The target was an HU family DNA-binding protein from Rhodobacterales.

Target sequence: MTSTPKKTATPKKTVPATTEPAPVAAPETTLVTEMKKKDLIAKVTEASGVKRSEAKKVIEATLKELGDALQREEELNLPPLGKMSVNRVREATGAHIVIAKLRRPKAMLESSVKDDVSSEEGDDDAA

Starting minibinder sequence: SDDDEEEVRRLLPYARRALEDDGIPDARLVAGLRAPNGVNFFFRPADEGPETYIVVFVVPKNG

Here is the predicted structure of the unmutated complex.
């Protein structure tokens, strides 16, 4: 039974929420992302059937618009992905940081994954 | 590409520091997607369900 709502925030000194110094040079560790932009483009191309170059253009434009909206602290309603709300904005030396939460509604998860209804459809010729 | 990966790697410390300050250093990085105006980092929180992601958008001020 976890009693304290405050998790390991002891070293949090009253740092002014203003500009922090820039972080040191890039860490020596390798990139740990599971999905790169190239992987996303490949998956979208395969799922949609559009040409890869067209998918890349659309994806890059989409990422730009999402970034602009987040920087303006706008709420994003983007089915079937879900909704994003900005939780916190931080200013660091050399960067502006927006922290948002993305929540996927249960209905969207169900509609994209389960096809229990299709078994009664009767259309046999599915591609 | 090389340029996208380099920028993601350069900006990731900003995202991790922000999450540490929010008390969620255990969030797992899922993706870093470079946009023309910054990098969107997607993290999975350790103690929330599969419908929740944390998005950290890092905008460099010199570019």
């Amino acid at each position: 039974m976890t009693s304290t709502p405050k998790k390991t925030a002891t070293p949090k000194k009253t740092v002014p929420a203003t500009t922090e110094p820039a972080p040191v040079a890039a860490p020596e560790t390798t990139l740990v992302t599971e999905m790169k932009k190239k992987d996303l483009i490949a998956k979208v191309t395969e799922a949609s059937g559009v040409k890869r170059s067209e998918a890349k253009k659309v994806i890059e434009a989409t990422l730009k618009e999402l970034g602009d909206a987040l920087q303006r602290e706008e709420e994003l309603n983007l089915p079937p992905l879900g909704k994003m709300s900005v939780n916190r904005v931080r200013e660091a030396t050399g960067a502006h940081i927006v922290i948002a939460k993305l929540r996927r509604p249960k209905a969207m998860l169900e509609s994209s994954v389960k096809d229990d209804v299709s078994s009664e459809e009767g259309d046999d010729d599915a591609a | 590409s090389d340029d996208d990966e380099e920028e993601v790697r350069r900006l990731l410390p900003y995202a991790r520091r922000a999450l540490e300050d929010d008390g969620i250093p255990d969030a797992r990085l899922v993706a870093g997607l470079r946009a023309p105006n910054g990098v969107n980092f997607f993290f999975r929180p350790a103690d929330e369900g599969p419908e929740t992601y944390i998005v950290v958008f890092v905008v460099p001020k010199n570019g």

None of these binders was made or assayed; all structures and effects on binding are computed predictions.

## Design 1

The starting binder, the initial parent, received E5A, Y14H, R28K and L33F. E5 had formed a salt bridge with target K36, Y14 had lain against target A92, A95 and I97 and hydrogen-bonded to the T93 backbone, and L33 had touched target K37 and L63. R28 had no stable contact.

The design came out far behind in the prediction and was discarded. No reliable binding mode emerged, so the loss could not be traced to any particular contact.

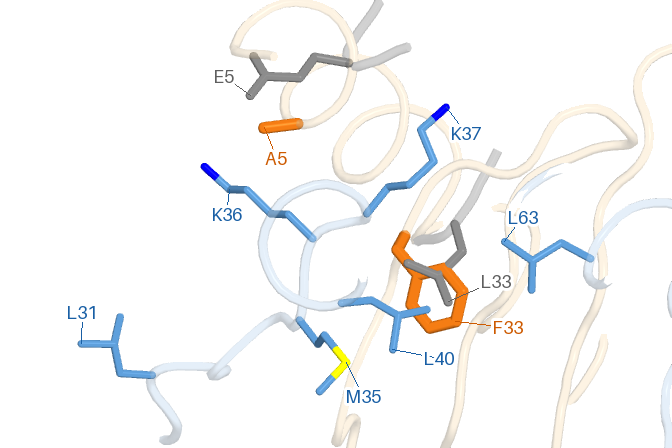
Binder L33F and E5A near target M35, K36, K37 and L63, with old side chains gray, new ones orange and target residues blue. The close-ups each come from a single predicted structure, whose polar contacts are dashed; the text follows the consensus of the predictions, so the two can differ.

## Design 2

G32A, N40L, I54R and V56I were introduced into the binder's strands. G32 had grazed target M35, N40 target L63 and L70, and I54 target I99 and A100, while V56 had rested on target I99.

Together they were predicted to be helpful, and this design became the parent. A32 contacted target E34 and made a backbone hydrogen bond with M35. L40 lightly touched target L63, L66 and L70, a nonpolar helix surface that plausibly suited leucine. I56 only brushed target I97 and V98, and R54 lay against the like-charged target K101. No single mutation could be credited.

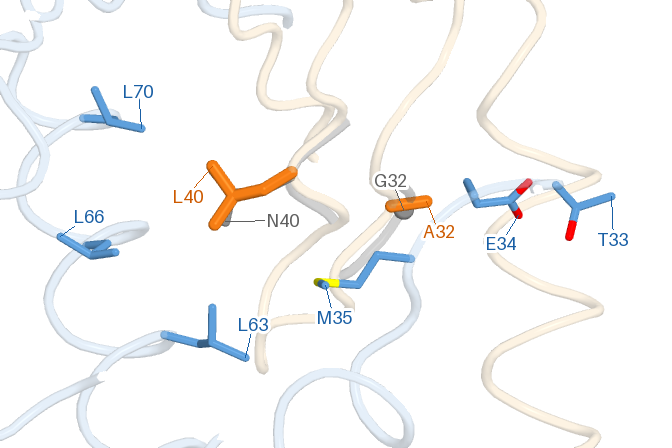
G32A and N40L beside target E34, M35, L63, L66 and L70.

## Design 3

This design combined A32K, V55W and K61L. Beyond their backbone hydrogen bonds, A32 had touched target E34, V55 had contacted target M84 and A100, and K61 had formed a salt bridge with target E91.

The prediction placed it far behind the parent, which was retained. K32 gained a salt bridge to target E34, L61 lost the one to E91, and W55 reached target M84 and L102. Tryptophan may have been too bulky where the binder's strand paired with the target's.

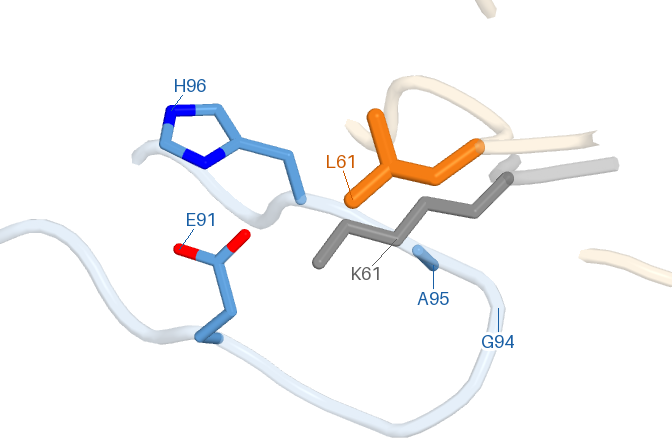
K61L beside target E91, G94, A95 and H96.

## Design 4

The mutations were S1Y, D22E, V30K and L40V. S1 had grazed target K38, D22 had formed a salt bridge with target R88, V30 had bonded to target M35 through its backbone, and L40 had brushed the target helix.

The set was predicted to be very harmful and was dropped. E22 and K30 preserved those bonds, but Y1 and V40 made no lasting contact. Valine was perhaps too short to reach the helix.

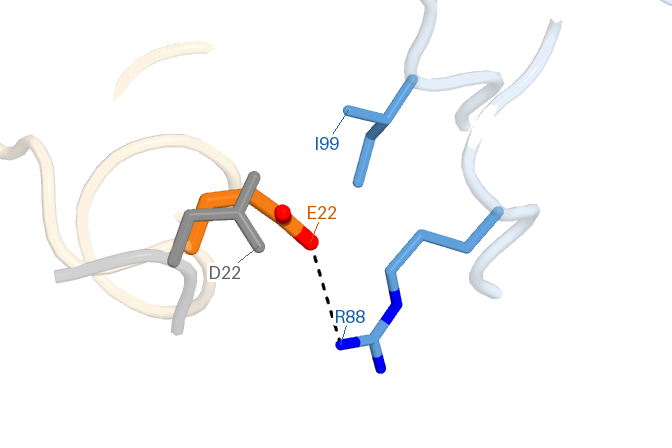
D22E beside target R88 and I99.

## Design 5

L12R, R44K and G63Q altered binder residues in the first helix, second strand and C-terminus, none of which had steadily contacted the target.

This design came out ahead in the prediction and became the parent. R12 just reached target E34, a complementary charge, while K44 and Q63 stayed out of contact and binder E5 lost its salt bridge to target K36. These contacts did not readily explain the gain.

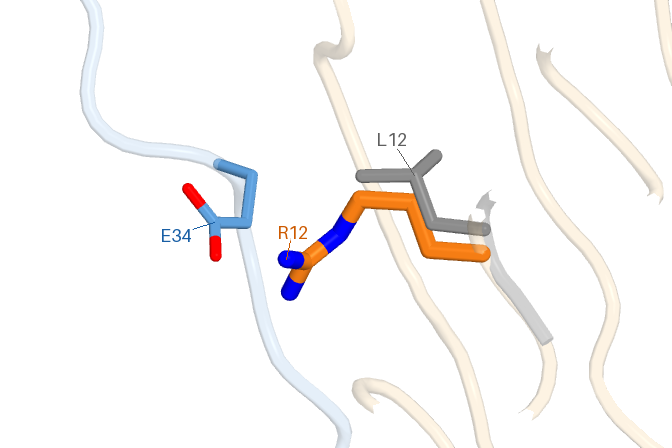
L12R near target E34.

## Design 6

D3P, A32G, L40F and E48D were applied together. A32 had a backbone hydrogen bond with target M35, and L40 lightly touched target L63, L66 and L70. D3 and E48 had no persistent contacts.

The combination was predicted to be harmless but no better, and the parent stood. G32 kept the backbone bond, which therefore did not require alanine. F40 sat more fully against target L63, L66, G67 and L70, while binder F57 lost contact with L70, possibly offsetting that gain.

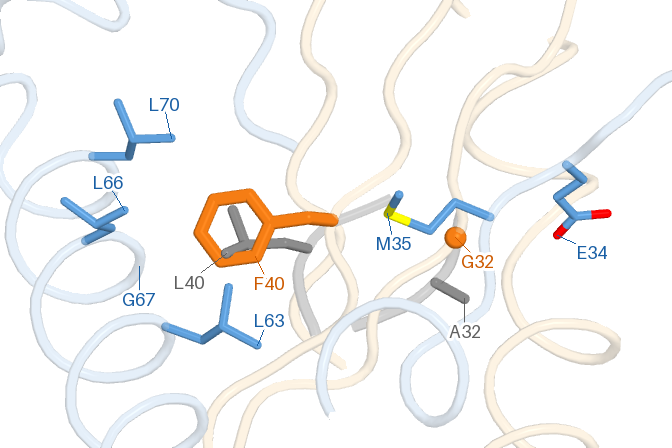
L40F and A32G with target E34, M35, L63, L66, G67 and L70.

## Design 7

This design carried R28M, L29Y, F42W and V55Y. R28 and F42 had skimmed target V32 and L102, respectively; L29 had rested on target E34, and V55 on target M84.

It fell far behind in the prediction and was discarded. M28 and W42 had no steady contact, and Y29 moved to target L31. Y55 touched target M84, A100 and L102, but, as with tryptophan, its bulk may have strained the strand pairing.

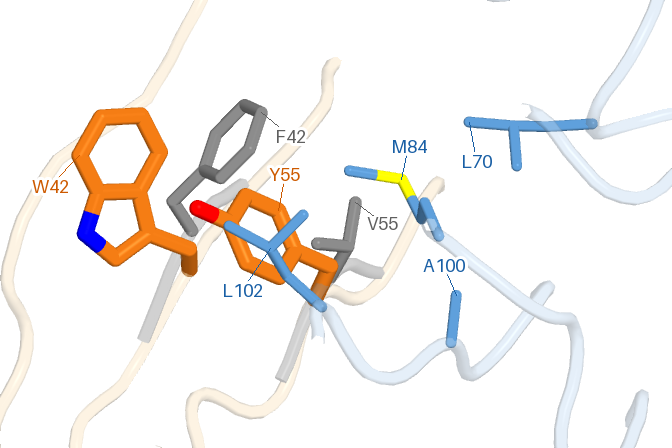
V55Y and F42W near target L70, M84, A100 and L102.

## Design 8

R12K and D21E were combined with the reversion L40N. R12 had grazed target E34, D21 had lain against target R90 in a salt bridge, and L40 had brushed target L63, L66 and L70.

These mutations were predicted to be harmful and were not kept. K12 behaved like arginine, and E21 retained the salt bridge without the close packing. N40 grazed only target L70, suggesting that a short, polar side chain covered this patch poorly.

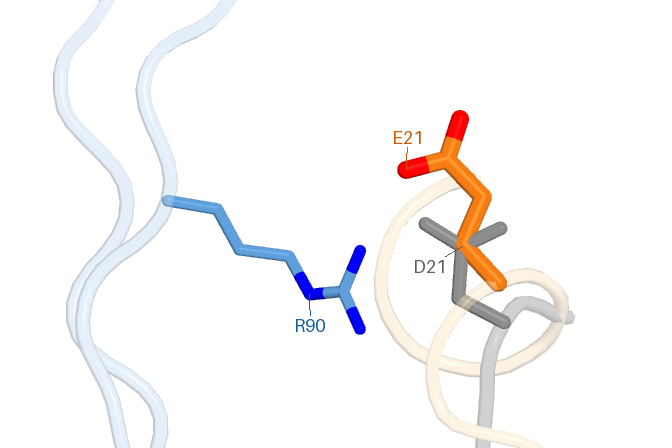
D21E beside target R90, with the old binder superimposed on the new pose.

## Design 9

The parent received L29I, P36V and L40V. L29 had contacted target E34, P36 had rested on target K64, and L40 had lightly met the target helix.

In the prediction this design came out far behind, leaving the parent in place. V36 still touched target K64, but I29 merely grazed target T33, and binder D4 lost its salt bridge to target K37. V40 again lost contact, consistent with insufficient reach, although the other mutations may have contributed.

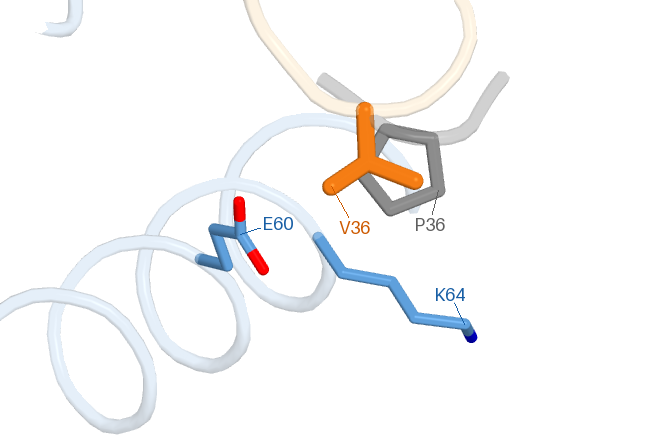
P36V near target E60 and K64.

## Design 10

L29Y, A31L and F57L were made together. L29 had lain against target E34, A31 against target M35, and F57 against target G67 and L70.

The predicted effect was strongly harmful, and the design was dropped. Y29 touched target V32 and E34, L31 stayed on target M35, and L57 met target L70, Q71 and V98. However, binder V30 and A32 both lost their backbone hydrogen bonds to target M35, and D4 lost its salt bridge. The larger side chains at binder positions 29 and 31 may have pried the first strand away.

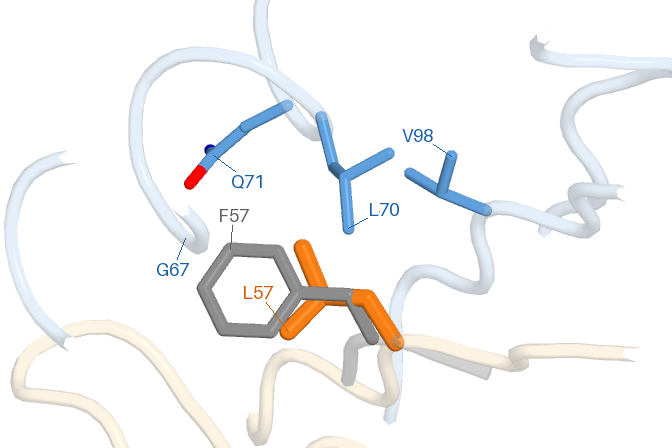
F57L among target G67, L70, Q71 and V98.

## Design 11

Here F57L accompanied A31T and L40H. A31 had contacted target M35, while L40 and F57 had faced the target helix around L63 to L70.

The design came out about level in the prediction and was not adopted. T31 hydrogen-bonded to the target M35 backbone, although binder A32 lost its own bond there. H40 touched target L63 and L66 and bonded to the L63 backbone, so a polar residue could apparently serve if it reached the helix. L57 met target G67 and V98, and seemed unlikely to explain the previous loss alone.

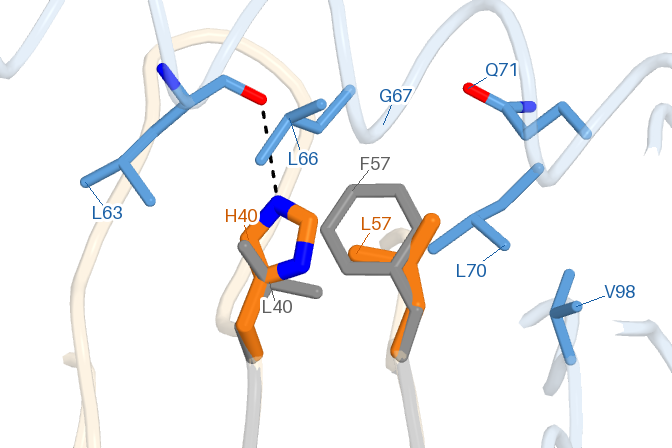
F57L and L40H with target L63, L66, G67, L70, Q71 and V98.

## Design 12

E20A was combined with the reversions R12L, R54I and I56V. E20 had no stable contact, R12 had grazed target E34, and R54 and I56 had skimmed the target strand between I97 and K101.

The prediction showed little change, and the parent remained. L12 and A20 were out of contact, I54 brushed target I99 and A100, and V56 rested on I99. Binder E48 gained a salt bridge to target K101, and D22 replaced D21 in pairing with target R90. None of the reverted residues appeared indispensable.

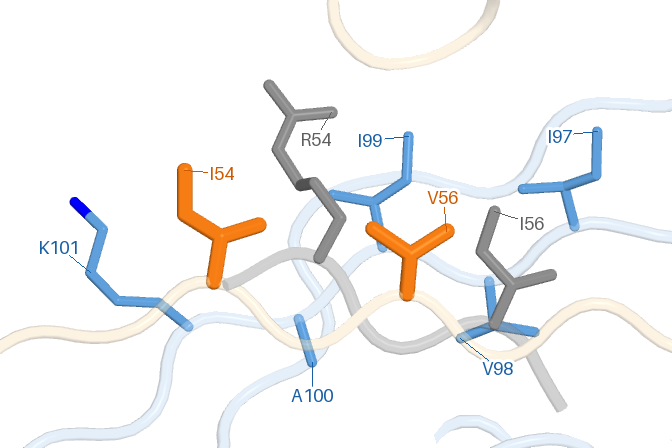
I56V and R54I along target I97 to K101.

## Design 13

The mutations were R12I, R28S and V55F. R12 and R28 had marginal contacts with target E34 and V32, respectively, and V55 had rested on target M84.

This design came out behind in the prediction and was set aside. I12 contacted target L31, and S28 had no steady partner. F55 kept the backbone bond to target A100 and touched M84 and L102. Like the other aromatics tried here, it may have been too large.

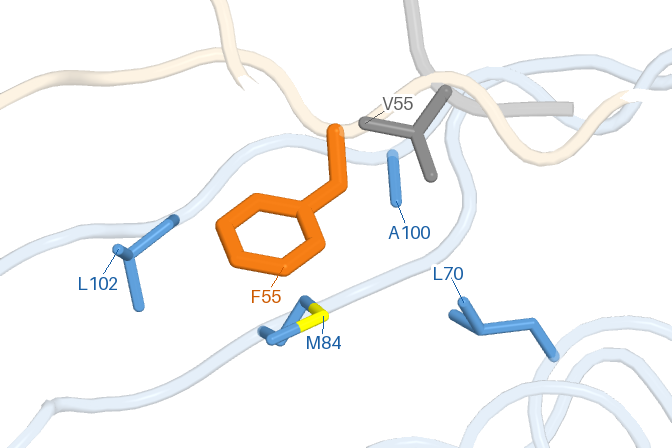
V55F near target L70, M84, A100 and L102.

## Design 14

This design combined D22R, R34K and K61T. D22 and K61 had formed salt bridges with target R88 and E91, respectively, and R34 had brushed target K37 and L63.

The set was predicted to be harmless, without displacing the parent. K34 changed little, but both salt bridges disappeared. R22 touched target I99 near the like-charged R88, and T61 kept its backbone bond to target G94 while adding a hydrogen bond to the A95 backbone. These contacts, and the restored bridge from binder E5 to target K36, may have compensated.

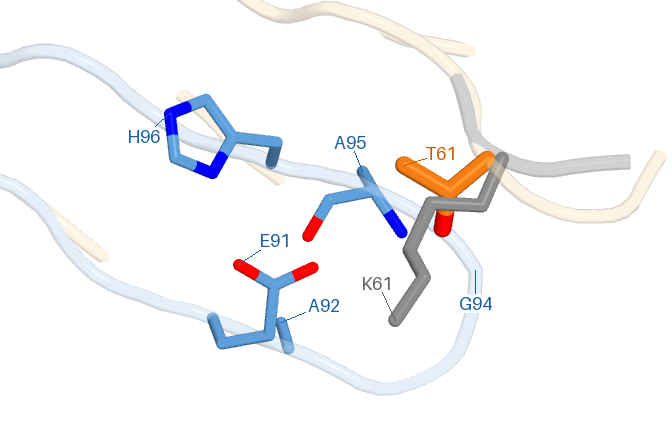
K61T beside target E91, A92, G94, A95 and H96.

## Design 15

L40N, A46P and I56V were introduced. L40 had lightly touched target L63, L66 and L70, and I56 target I97 and V98. A46, in a loop, had no lasting contact.

The prediction put this design behind, and it was discarded. P46 remained out of contact, V56 skimmed target I97 to I99, and N40 no longer reached target L66. Because I56V had been tolerated in design 12, asparagine was a plausible cause, though proline could not be excluded.

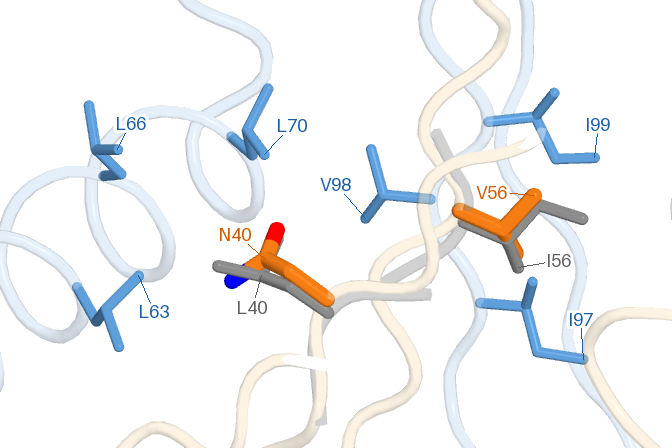
I56V and L40N with target L63, L66, L70 and I97 to I99.

## Design 16

Y14R, Y53S and F57M each replaced an aromatic residue. Y14 had covered target A92, G94, A95 and I97, Y53 target L102 and R104, and F57 target G67 and L70.

The mutations were predicted to be harmful and were not carried forward. Hydrogen bonds to the target backbone survived, and M57 extended to target Q71 and V98. However, R14 packed only against target A95, and S53 only against L102. Losing the broad tyrosine rings probably left the target's hairpin less well covered.

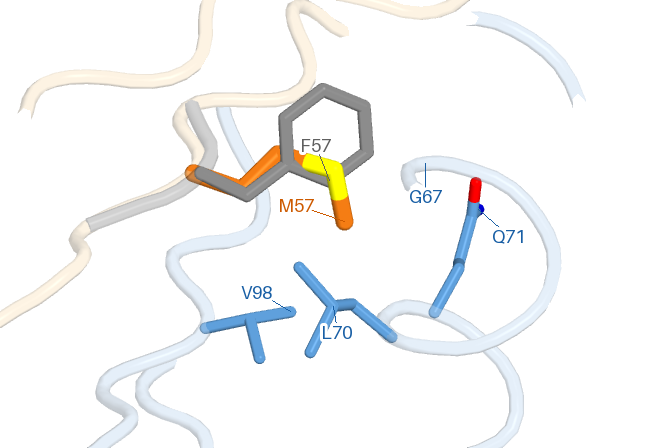
F57M among target G67, L70, Q71 and V98.

## Design 17

The parent received R28Q, A31V and N37Q. R28 had grazed target V32, A31 had touched target M35, and N37 had hydrogen-bonded to target D68 and Q71.

Predicted binding was essentially unchanged, and the parent was kept. Q28 and V31 preserved the old contacts. The longer Q37 retained target D68 but exchanged Q71 for the K64 backbone and lay against K64 and G67, apparently an even trade.

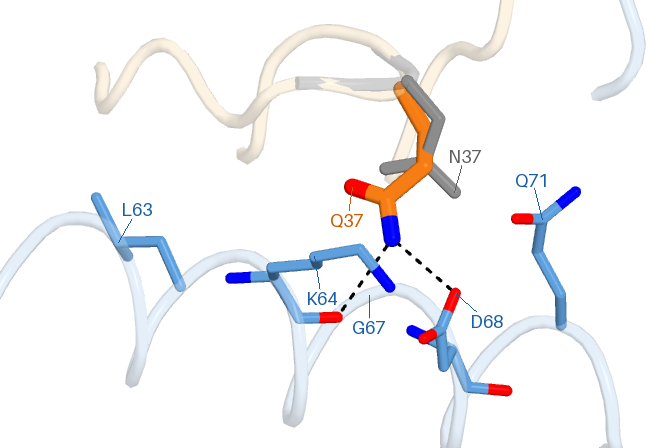
N37Q beside target K64, G67, D68 and Q71.

## Design 18

D4E, N37G and E51F were combined. D4 had formed a salt bridge with target K37, N37 had bonded to target D68 and Q71, and E51 had touched target L109 and paired with the R104 backbone.

The design came out roughly even with the parent in the prediction and was not adopted. E4 kept the bridge but approached the like-charged target E60, and G37 lost contact. F51 kept its partners and added target K106. Either this packing compensated, or the asparagine's bonds had contributed little.

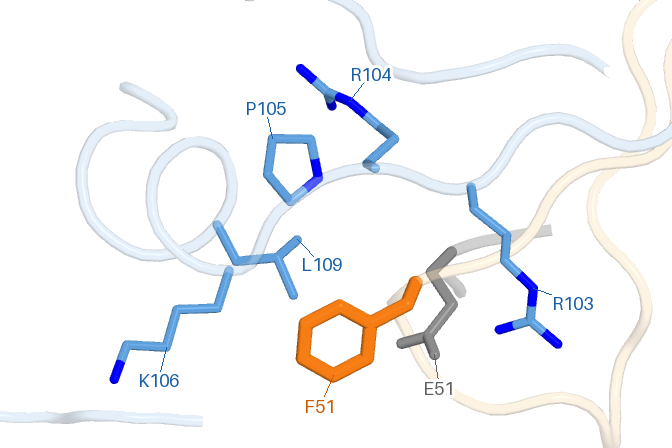
E51F near target R104, K106 and L109.

## Design 19

This design carried R28H, L29H and F57Y. R28 had grazed target V32, L29 had rested on target E34, and F57 had contacted target G67 and L70.

The mutations were predicted to be harmless but brought no gain, so the parent stood. H28 lost contact, H29 only brushed target E34, and binder V59 left target Q71. Y57 kept phenylalanine's contacts and added packing with target V98, suggesting room for the hydroxyl.

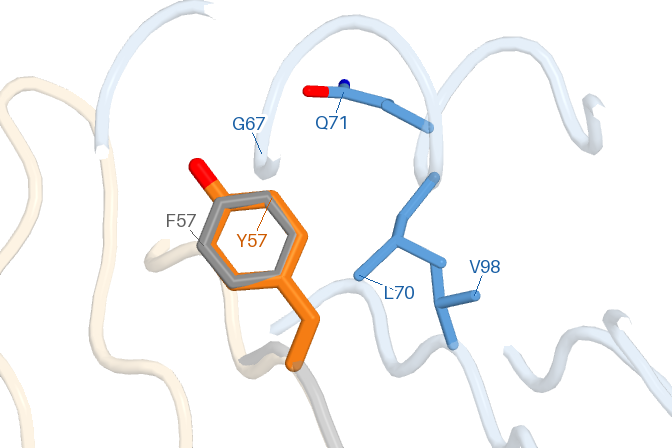
F57Y among target G67, L70, Q71 and V98.

## Final design and target preferences

Design 5 was the best overall, far ahead of the starting binder in the prediction and with a confidently modelled interface. It carried G32A, N40L, I54R and V56I from design 2, plus L12R, R44K and G63Q.

Final sequence: SDDDEEEVRRLRPYARRALEDDGIPDARLVAALRAPNGVLFFFKPADEGPETYRVIFVVPKNQ

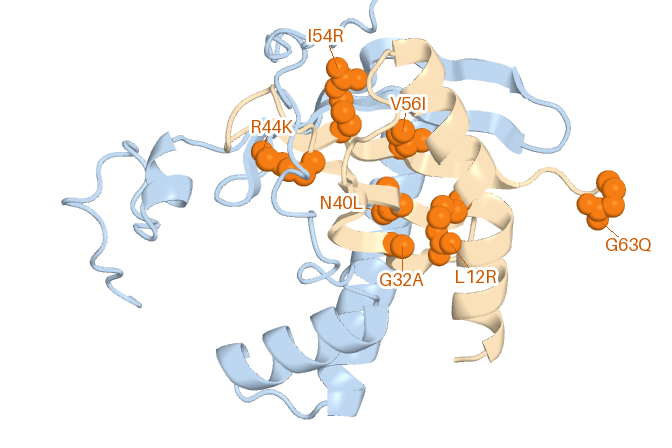
The final complex, with the target pale blue, the binder pale orange and side chains that differ from the start as orange spheres.

Because mutations were always grouped, preferences at individual positions remained inferences. The predictions favored a binder anchored by backbone pairing: positions 30 and 32 with target M35, and positions 51, 53, 55, 57, 59 and 61 with target R104, L102, A100, V98, H96 and G94, respectively.

Around that framework, they favored tyrosines at binder positions 14 and 53, a compact valine at 55 against target M84, and a side chain at 40 able to reach target L63 and L66, such as leucine, phenylalanine or histidine. Binder L33, A35 and P36 also packed against that helix. Position 57 accommodated phenylalanine, tyrosine or leucine, and position 31 alanine, threonine or valine. Binder D4, D21, D22 and K61 complemented target K37, R90, R88 and E91, although the bridges from 22 and 61 appeared replaceable.

The predictions disfavored designs with aromatics at binder position 55, valine or asparagine at 40, tyrosine or isoleucine at 29, or a replacement for Y14, as well as the design that lost all backbone pairing with target M35.